Antibody Fv variants against an Acidobacteriota GGDEF domain-containing protein

The target is a GGDEF domain-containing protein from Acidobacteriota, or possibly one domain of it: MSLEEDIREEARKVRRLQVVVSLVMNVVAQSDIPFEEAANLITETRQFALQMFPDKGATYDLIYAPRFRRLMAEKYRIV

The starting Fv, with its heavy (HC) and light (LC) chains each numbered sequentially, is: VH: QVQLQESGPGLVKPSQTLSLTCSFSGFSVSIRNERFGWIRQPSGKGLEWLAYIIQGDDALYNPSLKSRLTISKDTSKNQVSLKITSVTAADTAVYFCARIKSLSFAYWGQGTLVTVSS VL: DIQMTQSTSSLSASVGDRVTITCRASQRTLGSKAWYQQKPGKAVKLLIYYTSRLQSGVPSRFSGSGSGTDYTLTISSLQQEDFATYFCQQFSISSATFGQGTKLEIK

The two are predicted to dock like this:
């Protein structure tokens, strides 16, 4: 696979992850999802990201974990 | 109330492309922000999820079938479509569309039978 | 990846019975769990979502429970209209997987 194809594939994966994260945030914010189910969904989102980017766990945690943490605290009124 | 109705060809020959349409009524404006999926059921067998589509053209497919499947929305017609390429007798089933809410298929159409036969 | 197994393909019961239908995931799954009812000539009906939440319009005699790999649908007092096929499902970000179904028949 050429370098150019690698760059395009990476960009496709990033876009896919952004869509999935947005979907998950919407589901958690907009539905009657229980705390445990929301926590599971957020955990699954991280696993999904690591399947596409196996070595980017720290990057994922820097970018998305704070957003999910804030959402969960606001929705379920926890710290 | 949203009503869902599948339409399809009834009979398709092997190796052809199966095209299905799900039509929606009861929306006042658009299906753009709604989520939908397709499920099938071979006679006397269980349910198999095929695909679901979310906002825009973003879709997720059953991995066992993904190279053969294409799901799309047409918001101007309030329709969602599914195409399955290179069909065989194994694709003979009742095909359902469903609206997705709360990570489940909350509202289903009545289903449409598609038979793949020579 | 995740298979949902309903080991009982059919179950006979009488009106008034308490019925439990079981579903097992092939491994621990983080996906949401749902139960569906199917009758011939009728649209498939969602009964339970998020493991134990009752869908609007579904009678309170239906309940769901479970954790880890084991999930159940319970009908507390079976009614004539409850004879149908029941499917469990997990719904994850990457997939939606149904059990094979359990047909509930009149004894």
């Amino acid at each position: 696979m050429s370098l150019e194809e690698d760059i395009r594939e990476e960009a496709r994966k990033v876009r896919r992850l952004q869509v999935v994260v947005s979907l998950v945030m919407n589901v958690v914010a907009q539905s009657d999802i229980p705390f445990e189910e929301a926590a599971n969904l957020i955990t699954e989102t991280r696993q999904f990201a690591l399947q596409m980017f196996p070595d980017k766990g720290a990057t994922y945690d820097l970018i998305y974990a704070p957003r999910f943490r804030r959402l969960m605290a606001e929705k379920y009124r926890i710290v | 109330q949203v009503q869902l109705q599948e339409s399809g060809p009834g009979l398709v020959k092997p190796s052809q492309t199966l095209s299905l349409t799900c039509s929606f009524s009861g929306f006042s404006v658009s299906i753009r922000n709604e989520r939908f999926g397709w499920i099938r059921q071979p006679s006397g067998k269980g349910l198999e999820w095929l695909a679901y589509i979310i906002q825009g053209d973003d879709a997720l497919y059953n991995p066992s079938l993904k190279s053969r499947l294409t799901i799309s929305k047409d918001t101007s017609k309030n329709q969602v479509s599914l195409k399955i390429t290179s069909v065989t007798a194994a694709d003979t089933a009742v095909y359902f569309c469903a609206r997705i809410k709360s990570l489940s298929f909350a509202y289903w159409g009545q289903g449409t039978l598609v038979t793949v036969s020579s | 990846d995740i298979q949902m197994t309903q080991s009982t393909s059919s179950l006979s019961a009488s009106v008034g019975d308490r019925v439990t239908i079981t579903c097992r995931a092939s491994q621990r799954t983080l996906g949401s769990k749902a139960w569906y009812q199917q009758k011939p000539g009728k649209a498939v009906k969602l009964l339970i979502y998020y493991t134990s939440r009752l869908q609007s319009g579904v009678p309170s005699r239906f309940s769901g429970s479970g954790s880890g790999t084991d999930y159940t649908l319970t009908i507390s007092s079976l009614q004539q209209e409850d004879f149908a096929t029941y499917f469990c499902q997990q719904f994850s970000i990457s997939s939606a997987t149904f059990g094979q179904g359990t047909k509930l028949e009149i004894k």

All structures and effects on binding described here are computed predictions, not measurements.

The first step is HC S102G in CDR-H3, where the serine only grazes target Ser31 and Asp32. What S102G does to predicted binding is strengthen it, and the variant becomes the current lead. The glycine makes slight contact with target Val27, and LC Tyr50 gains packing against target Ser31. Since glycine adds little contact itself, the benefit may come from letting neighbouring residues settle closer to the target.

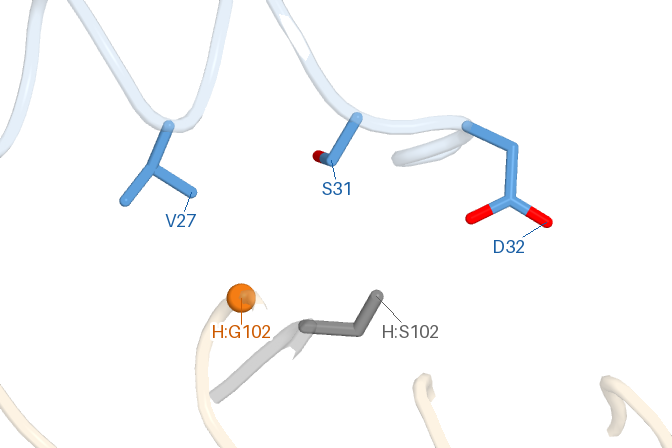
HC S102G is shown with target Val27, Ser31 and Asp32, with the old residue in gray, the new in orange and the target's in blue. Here and below, any dashes link polar atoms that lie close in one sampled model; the text follows the consensus of the predictions, so the two can differ.

The next mutation, HC I54V, shortens a CDR-H2 isoleucine that rests against Val19 and Leu23 on a target helix. The I54V variant is predicted to lose affinity, so the current lead stands. Valine still reaches both residues, although LC Tyr50 loses its packing with target Ser31. The local contacts do not explain the result, but one methylene group fewer may mean a looser hydrophobic fit.

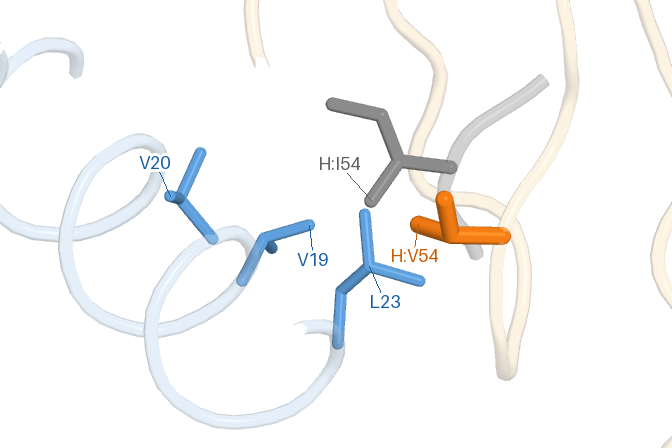
HC I54V is shown with target Val19, Val20 and Leu23.

In CDR-L3, LC S92G removes a hydroxyl that hydrogen-bonds to target Glu44. With S92G, modelled binding holds steady, and the mutation is not carried forward. Glycine loses the bond and hardly contacts the glutamate. Such a bond may be worth little because water can satisfy both partners about as well.

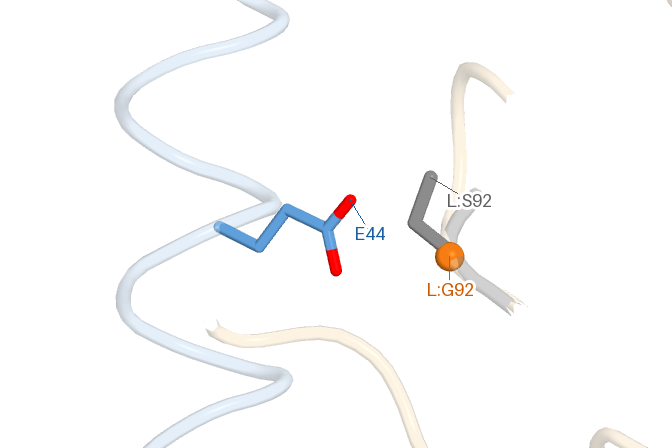
LC S92G is shown with target Glu44.

HC Q55I replaces a CDR-H2 glutamine that lies just within reach of target Val19 and Ser22. Once Q55I is introduced, the Fv is expected to be neither a tighter nor a weaker binder, and glutamine stays. The isoleucine does pack against target Val19, but HC Ile54 and Asp58 already contact that valine, perhaps leaving little surface to bury.

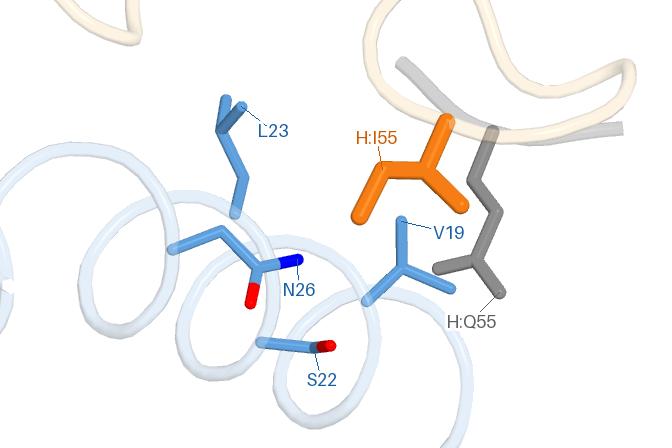
HC Q55I is shown with target Val19, Ser22, Leu23 and Asn26.

The following step, LC R53N, lies in CDR-L2 opposite a target loop. The arginine forms a salt bridge with target Asp32, hydrogen-bonds to its backbone and leans on target Pro34. The computed effect of R53N is to weaken binding, so arginine is retained. Asparagine only brushes those two residues, and LC Tyr50 no longer packs against target Ser31. A short, neutral amide probably lacks both the reach and the charge to hold this acidic loop.

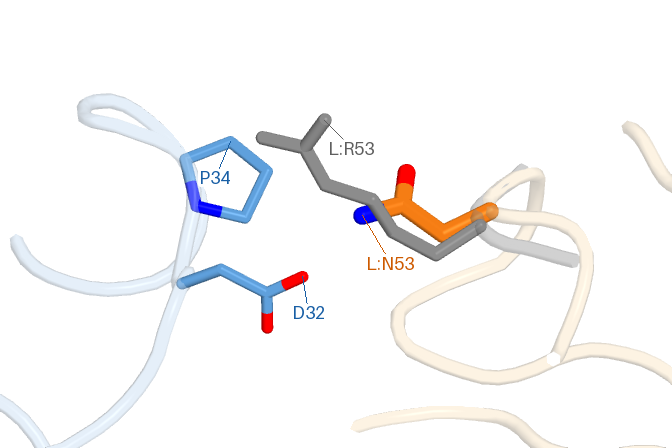
LC R53N is shown with target Asp32 and Pro34.

LC I93N puts a polar side chain in CDR-L3, where isoleucine sits among target Val20, Glu44, Thr45 and Phe48 and makes a backbone hydrogen bond to Glu44. The I93N variant is predicted to keep about the affinity of the current lead, and it is not adopted. Asparagine makes only marginal contact with target Arg16, Glu44, Phe48 and Gln51. Packing is also lost between LC Leu30 and target Glu44, and between LC Tyr50 and target Asp32. However, HC Asp58 gains a salt bridge to target Arg15, while HC Leu60 and Leu103 meet target Val19 and Leu23, respectively. The Fv appears to shift so that heavy-chain gains offset light-chain losses, which means an unchanged outcome need not imply an idle residue.

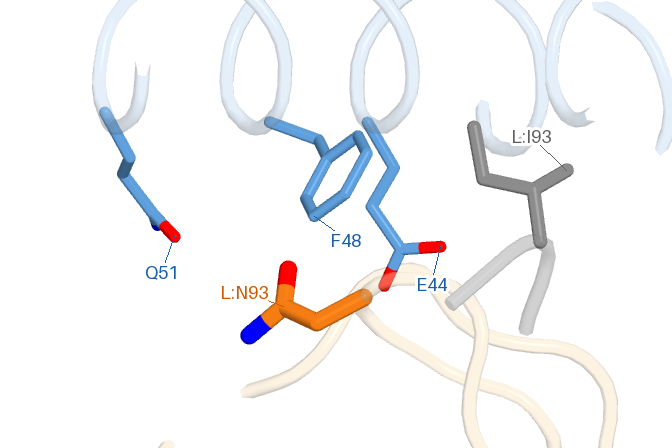
LC I93N is shown with target Glu44, Phe48 and Gln51, with the previous binder superimposed on the new pose.

HC I54P returns to the isoleucine lying against target Val19 and Leu23. With I54P, predicted binding weakens, and the current lead is unchanged. Proline scarcely reaches either residue, and LC Tyr50 loses packing with target Ser31 and Asp32. Proline may also distort the loop, but the simplest reading of the valine and proline results together is that this patch needs the bulk of isoleucine.

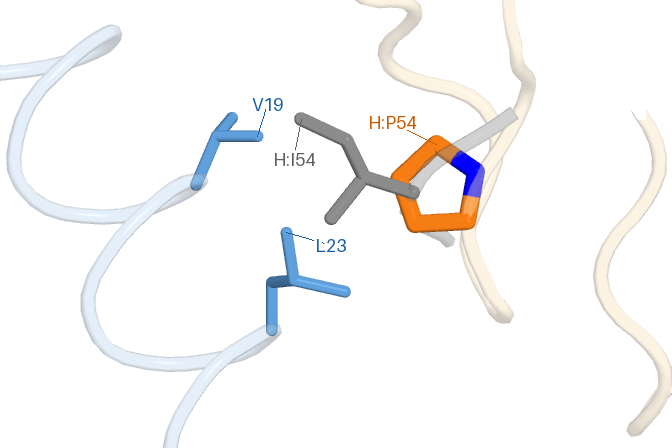
HC I54P is shown with target Val19 and Leu23, with the previous binder superimposed on the new pose.

LC Y50I exchanges an aromatic side chain in CDR-L2 for a branched aliphatic one. The tyrosine hydrogen-bonds to target Ser31 and spreads across Ser31, Asp32, Ile33, Pro34 and Glu37. Once Y50I is introduced, the Fv becomes a far weaker binder in the prediction, and the mutation is dropped. Isoleucine keeps only the packing with target Ile33 and Glu37. Beside it, LC Tyr49 loses its hydrogen bond and packing with target Asp32, and LC Thr51 loses its bond to target Glu37. New heavy-chain contacts with target Val19, Asn26 and Val27 do not make up the difference. The broad ring likely seats the target loop and so positions it for the adjacent binder residues.

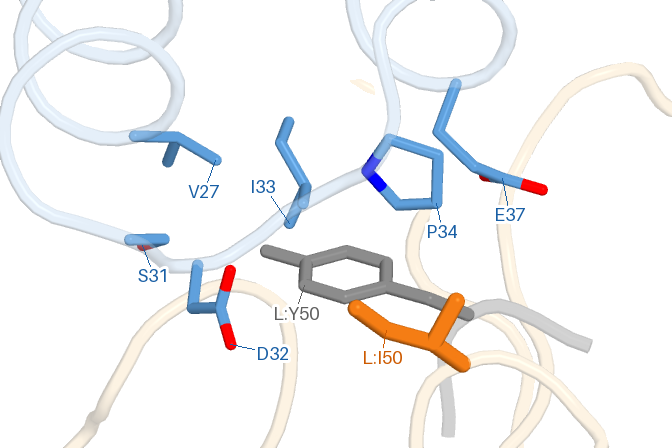
LC Y50I is shown with target Val27, Ser31, Asp32, Ile33, Pro34 and Glu37.

In CDR-H3, HC L103N alters a leucine that nestles against target Leu41. The L103N variant is expected to lose affinity, so leucine remains. Asparagine only skims target Val27 and Leu41. Although HC Tyr52 picks up target Leu23, LC Tyr50 loses packing with target Ser31 and Asp32, and LC Ser92 loses its bond to target Glu44. An amide is probably a poor match here because it must shed water to approach side chains that offer no hydrogen bond in return.

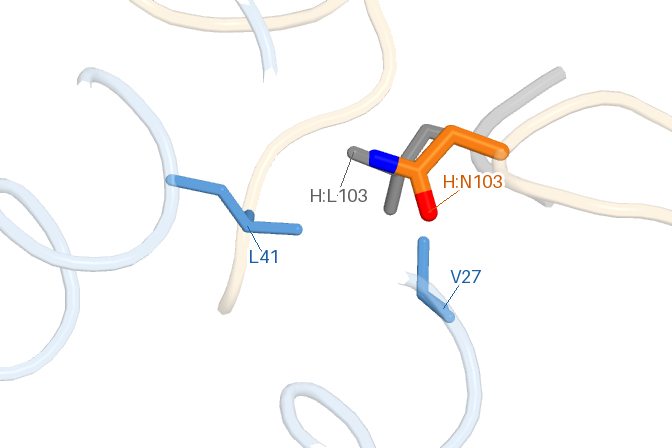
HC L103N is shown with target Val27 and Leu41.

The next step, HC D58E, lengthens a CDR-H2 aspartate that touches target Val19. What D58E does to modelled binding is strengthen it, and it joins HC S102G in the current lead. Glutamate keeps the Val19 contact, packs along target Arg16 and forms a salt bridge with it. The charge is unchanged, so the gain plausibly comes from reach, with the extra methylene bringing the carboxylate up to the arginine.

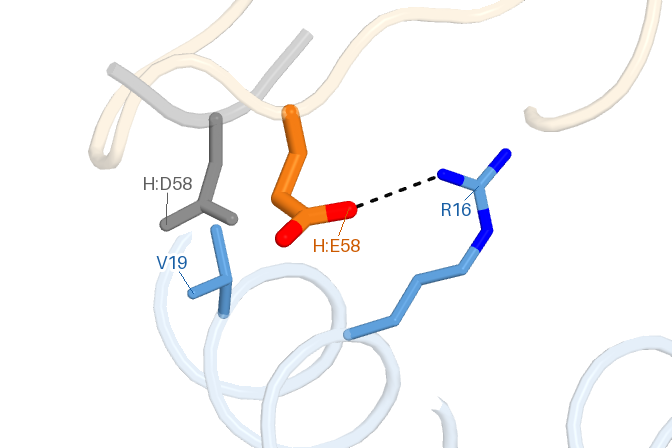
HC D58E is shown with target Arg16 and Val19.

LC T51R places a positive charge in CDR-L2, where threonine hydrogen-bonds to target Glu37. With T51R, computed binding stays about level, and threonine is kept. Arginine forms salt bridges with target Glu36 and Glu37, while LC Tyr50 loses its packing against Glu37. That loss, along with the cost of desolvating and ordering a long side chain, may cancel the added attraction.

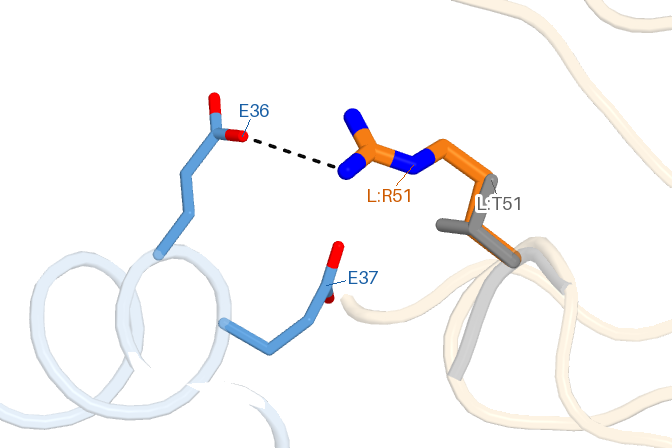
LC T51R is shown with target Glu36 and Glu37.

HC L60F enlarges a CDR-H2 leucine that makes only glancing contact with target Arg16 and Phe48. Once L60F is introduced, the Fv is predicted to become a tighter binder, and the current lead is now HC S102G/D58E/L60F. Phenylalanine packs against both target residues. Its ring probably spans a gap that leucine leaves open, and a flat aromatic surface suits both an arginine and another ring.

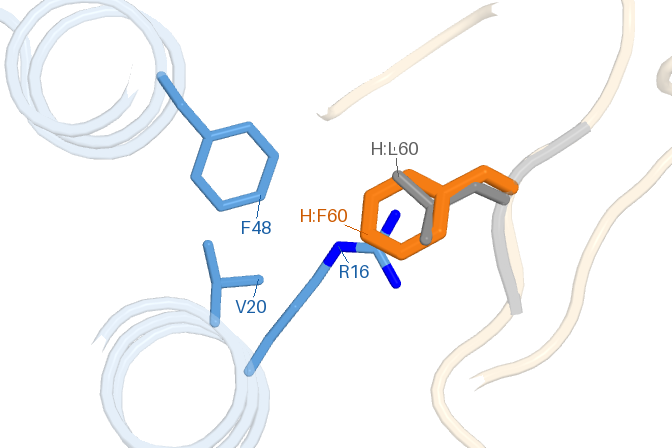
HC L60F is shown with target Arg16, Val20 and Phe48.

LC Y50F removes the hydroxyl from the tyrosine that hydrogen-bonds to target Ser31 and covers Ser31 through Pro34 as well as Glu37. The Y50F variant is expected to roughly match the affinity of the current lead, which stays as it is. Phenylalanine gives up the bond but preserves all of that packing. Set beside Y50I, this suggests that the ring matters much more than the hydroxyl.

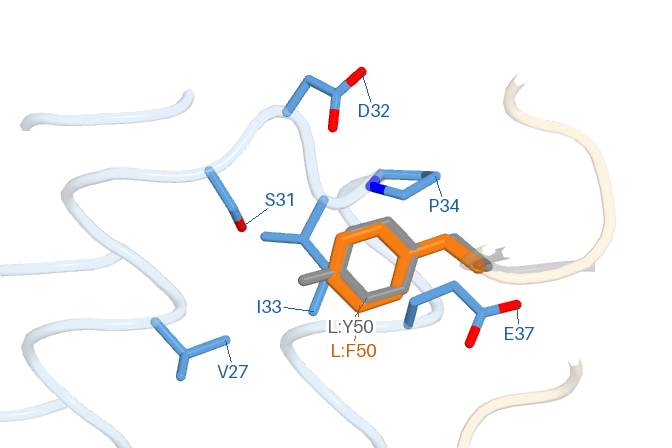
LC Y50F is shown with target Val27, Ser31, Asp32, Ile33, Pro34 and Glu37.

LC Y49F makes the same change at the adjacent framework tyrosine, which both hydrogen-bonds to and rests against target Asp32. What Y49F does to predicted binding is leave it much as it is, and the mutation is not taken up. Phenylalanine has no consistent contact with the target. The lost interaction may be dispensable because LC Tyr50 and Arg53 also engage Asp32.

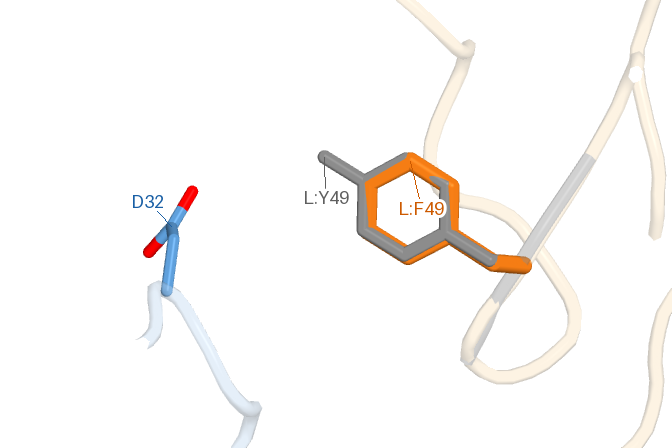
LC Y49F is shown with target Asp32.

LC T51N substitutes an amide for the threonine that hydrogen-bonds to target Glu37. With T51N, modelled binding holds steady, and the current lead again keeps threonine. Asparagine loses the bond and is left at the fringe of Glu37. Since threonine, arginine and asparagine fare alike, polar contact from this position seems to add little net benefit.

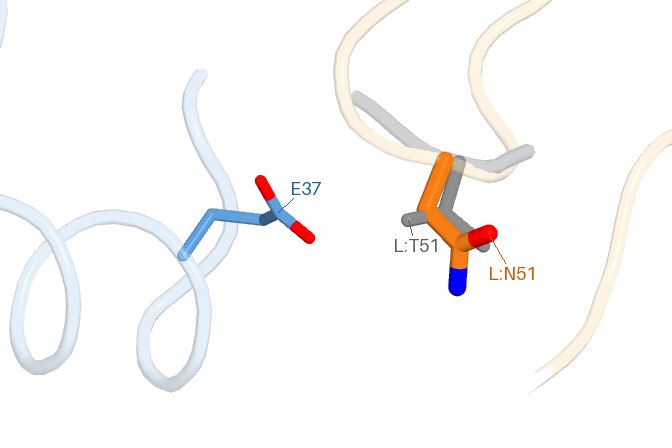
LC T51N is shown with target Glu37.

The best design overall carries HC S102G/D58E/L60F with an unchanged light chain. It is predicted to bind far better than the starting Fv, and its interface is modelled with confidence. Its sequence is: VH: QVQLQESGPGLVKPSQTLSLTCSFSGFSVSIRNERFGWIRQPSGKGLEWLAYIIQGDEAFYNPSLKSRLTISKDTSKNQVSLKITSVTAADTAVYFCARIKGLSFAYWGQGTLVTVSS VL: DIQMTQSTSSLSASVGDRVTITCRASQRTLGSKAWYQQKPGKAVKLLIYYTSRLQSGVPSRFSGSGSGTDYTLTISSLQQEDFATYFCQQFSISSATFGQGTKLEIK

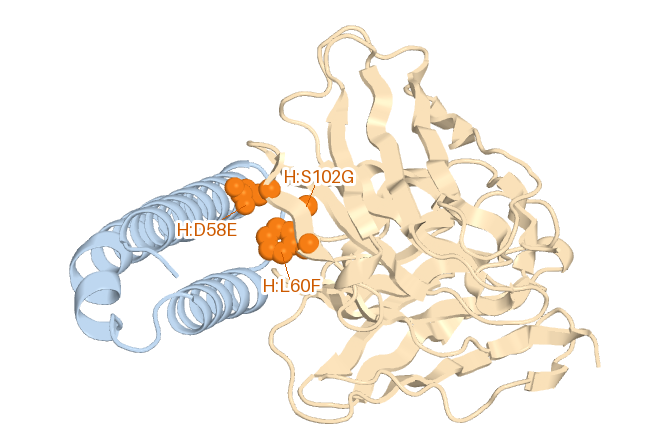
The whole final complex is shown with the target in pale blue, the Fv in pale orange and the side chains that differ from the start as orange spheres.

The predictions favor a binder that holds both the target's helical surface and its loop from Ser31 to Pro34. On the helices, they favor a full-sized hydrophobic side chain at HC Ile54 against target Val19 and Leu23, and another at HC Leu103 against target Leu41. They also favor an acid long enough to reach target Arg16 from HC position 58, and an aromatic ring at HC position 60 against target Arg16 and Phe48. At the loop, they favor an aromatic ring at LC position 50, either tyrosine or phenylalanine, with LC Arg53 paired to target Asp32 and glycine in place of serine at HC position 102.

The changes to avoid are, above all, loss of the ring at LC position 50, and then a smaller residue at HC position 54, a polar one at HC position 103 or a short, neutral one at LC position 53. The hydrogen bonds from LC Tyr49, Tyr50, Thr51 and Ser92 can each be given up singly at little predicted cost. HC position 55 tolerates isoleucine, and LC position 93 tolerates asparagine, though with rearranged contacts. Added contacts do not always raise predicted affinity, and they are most clearly favored around target Arg16.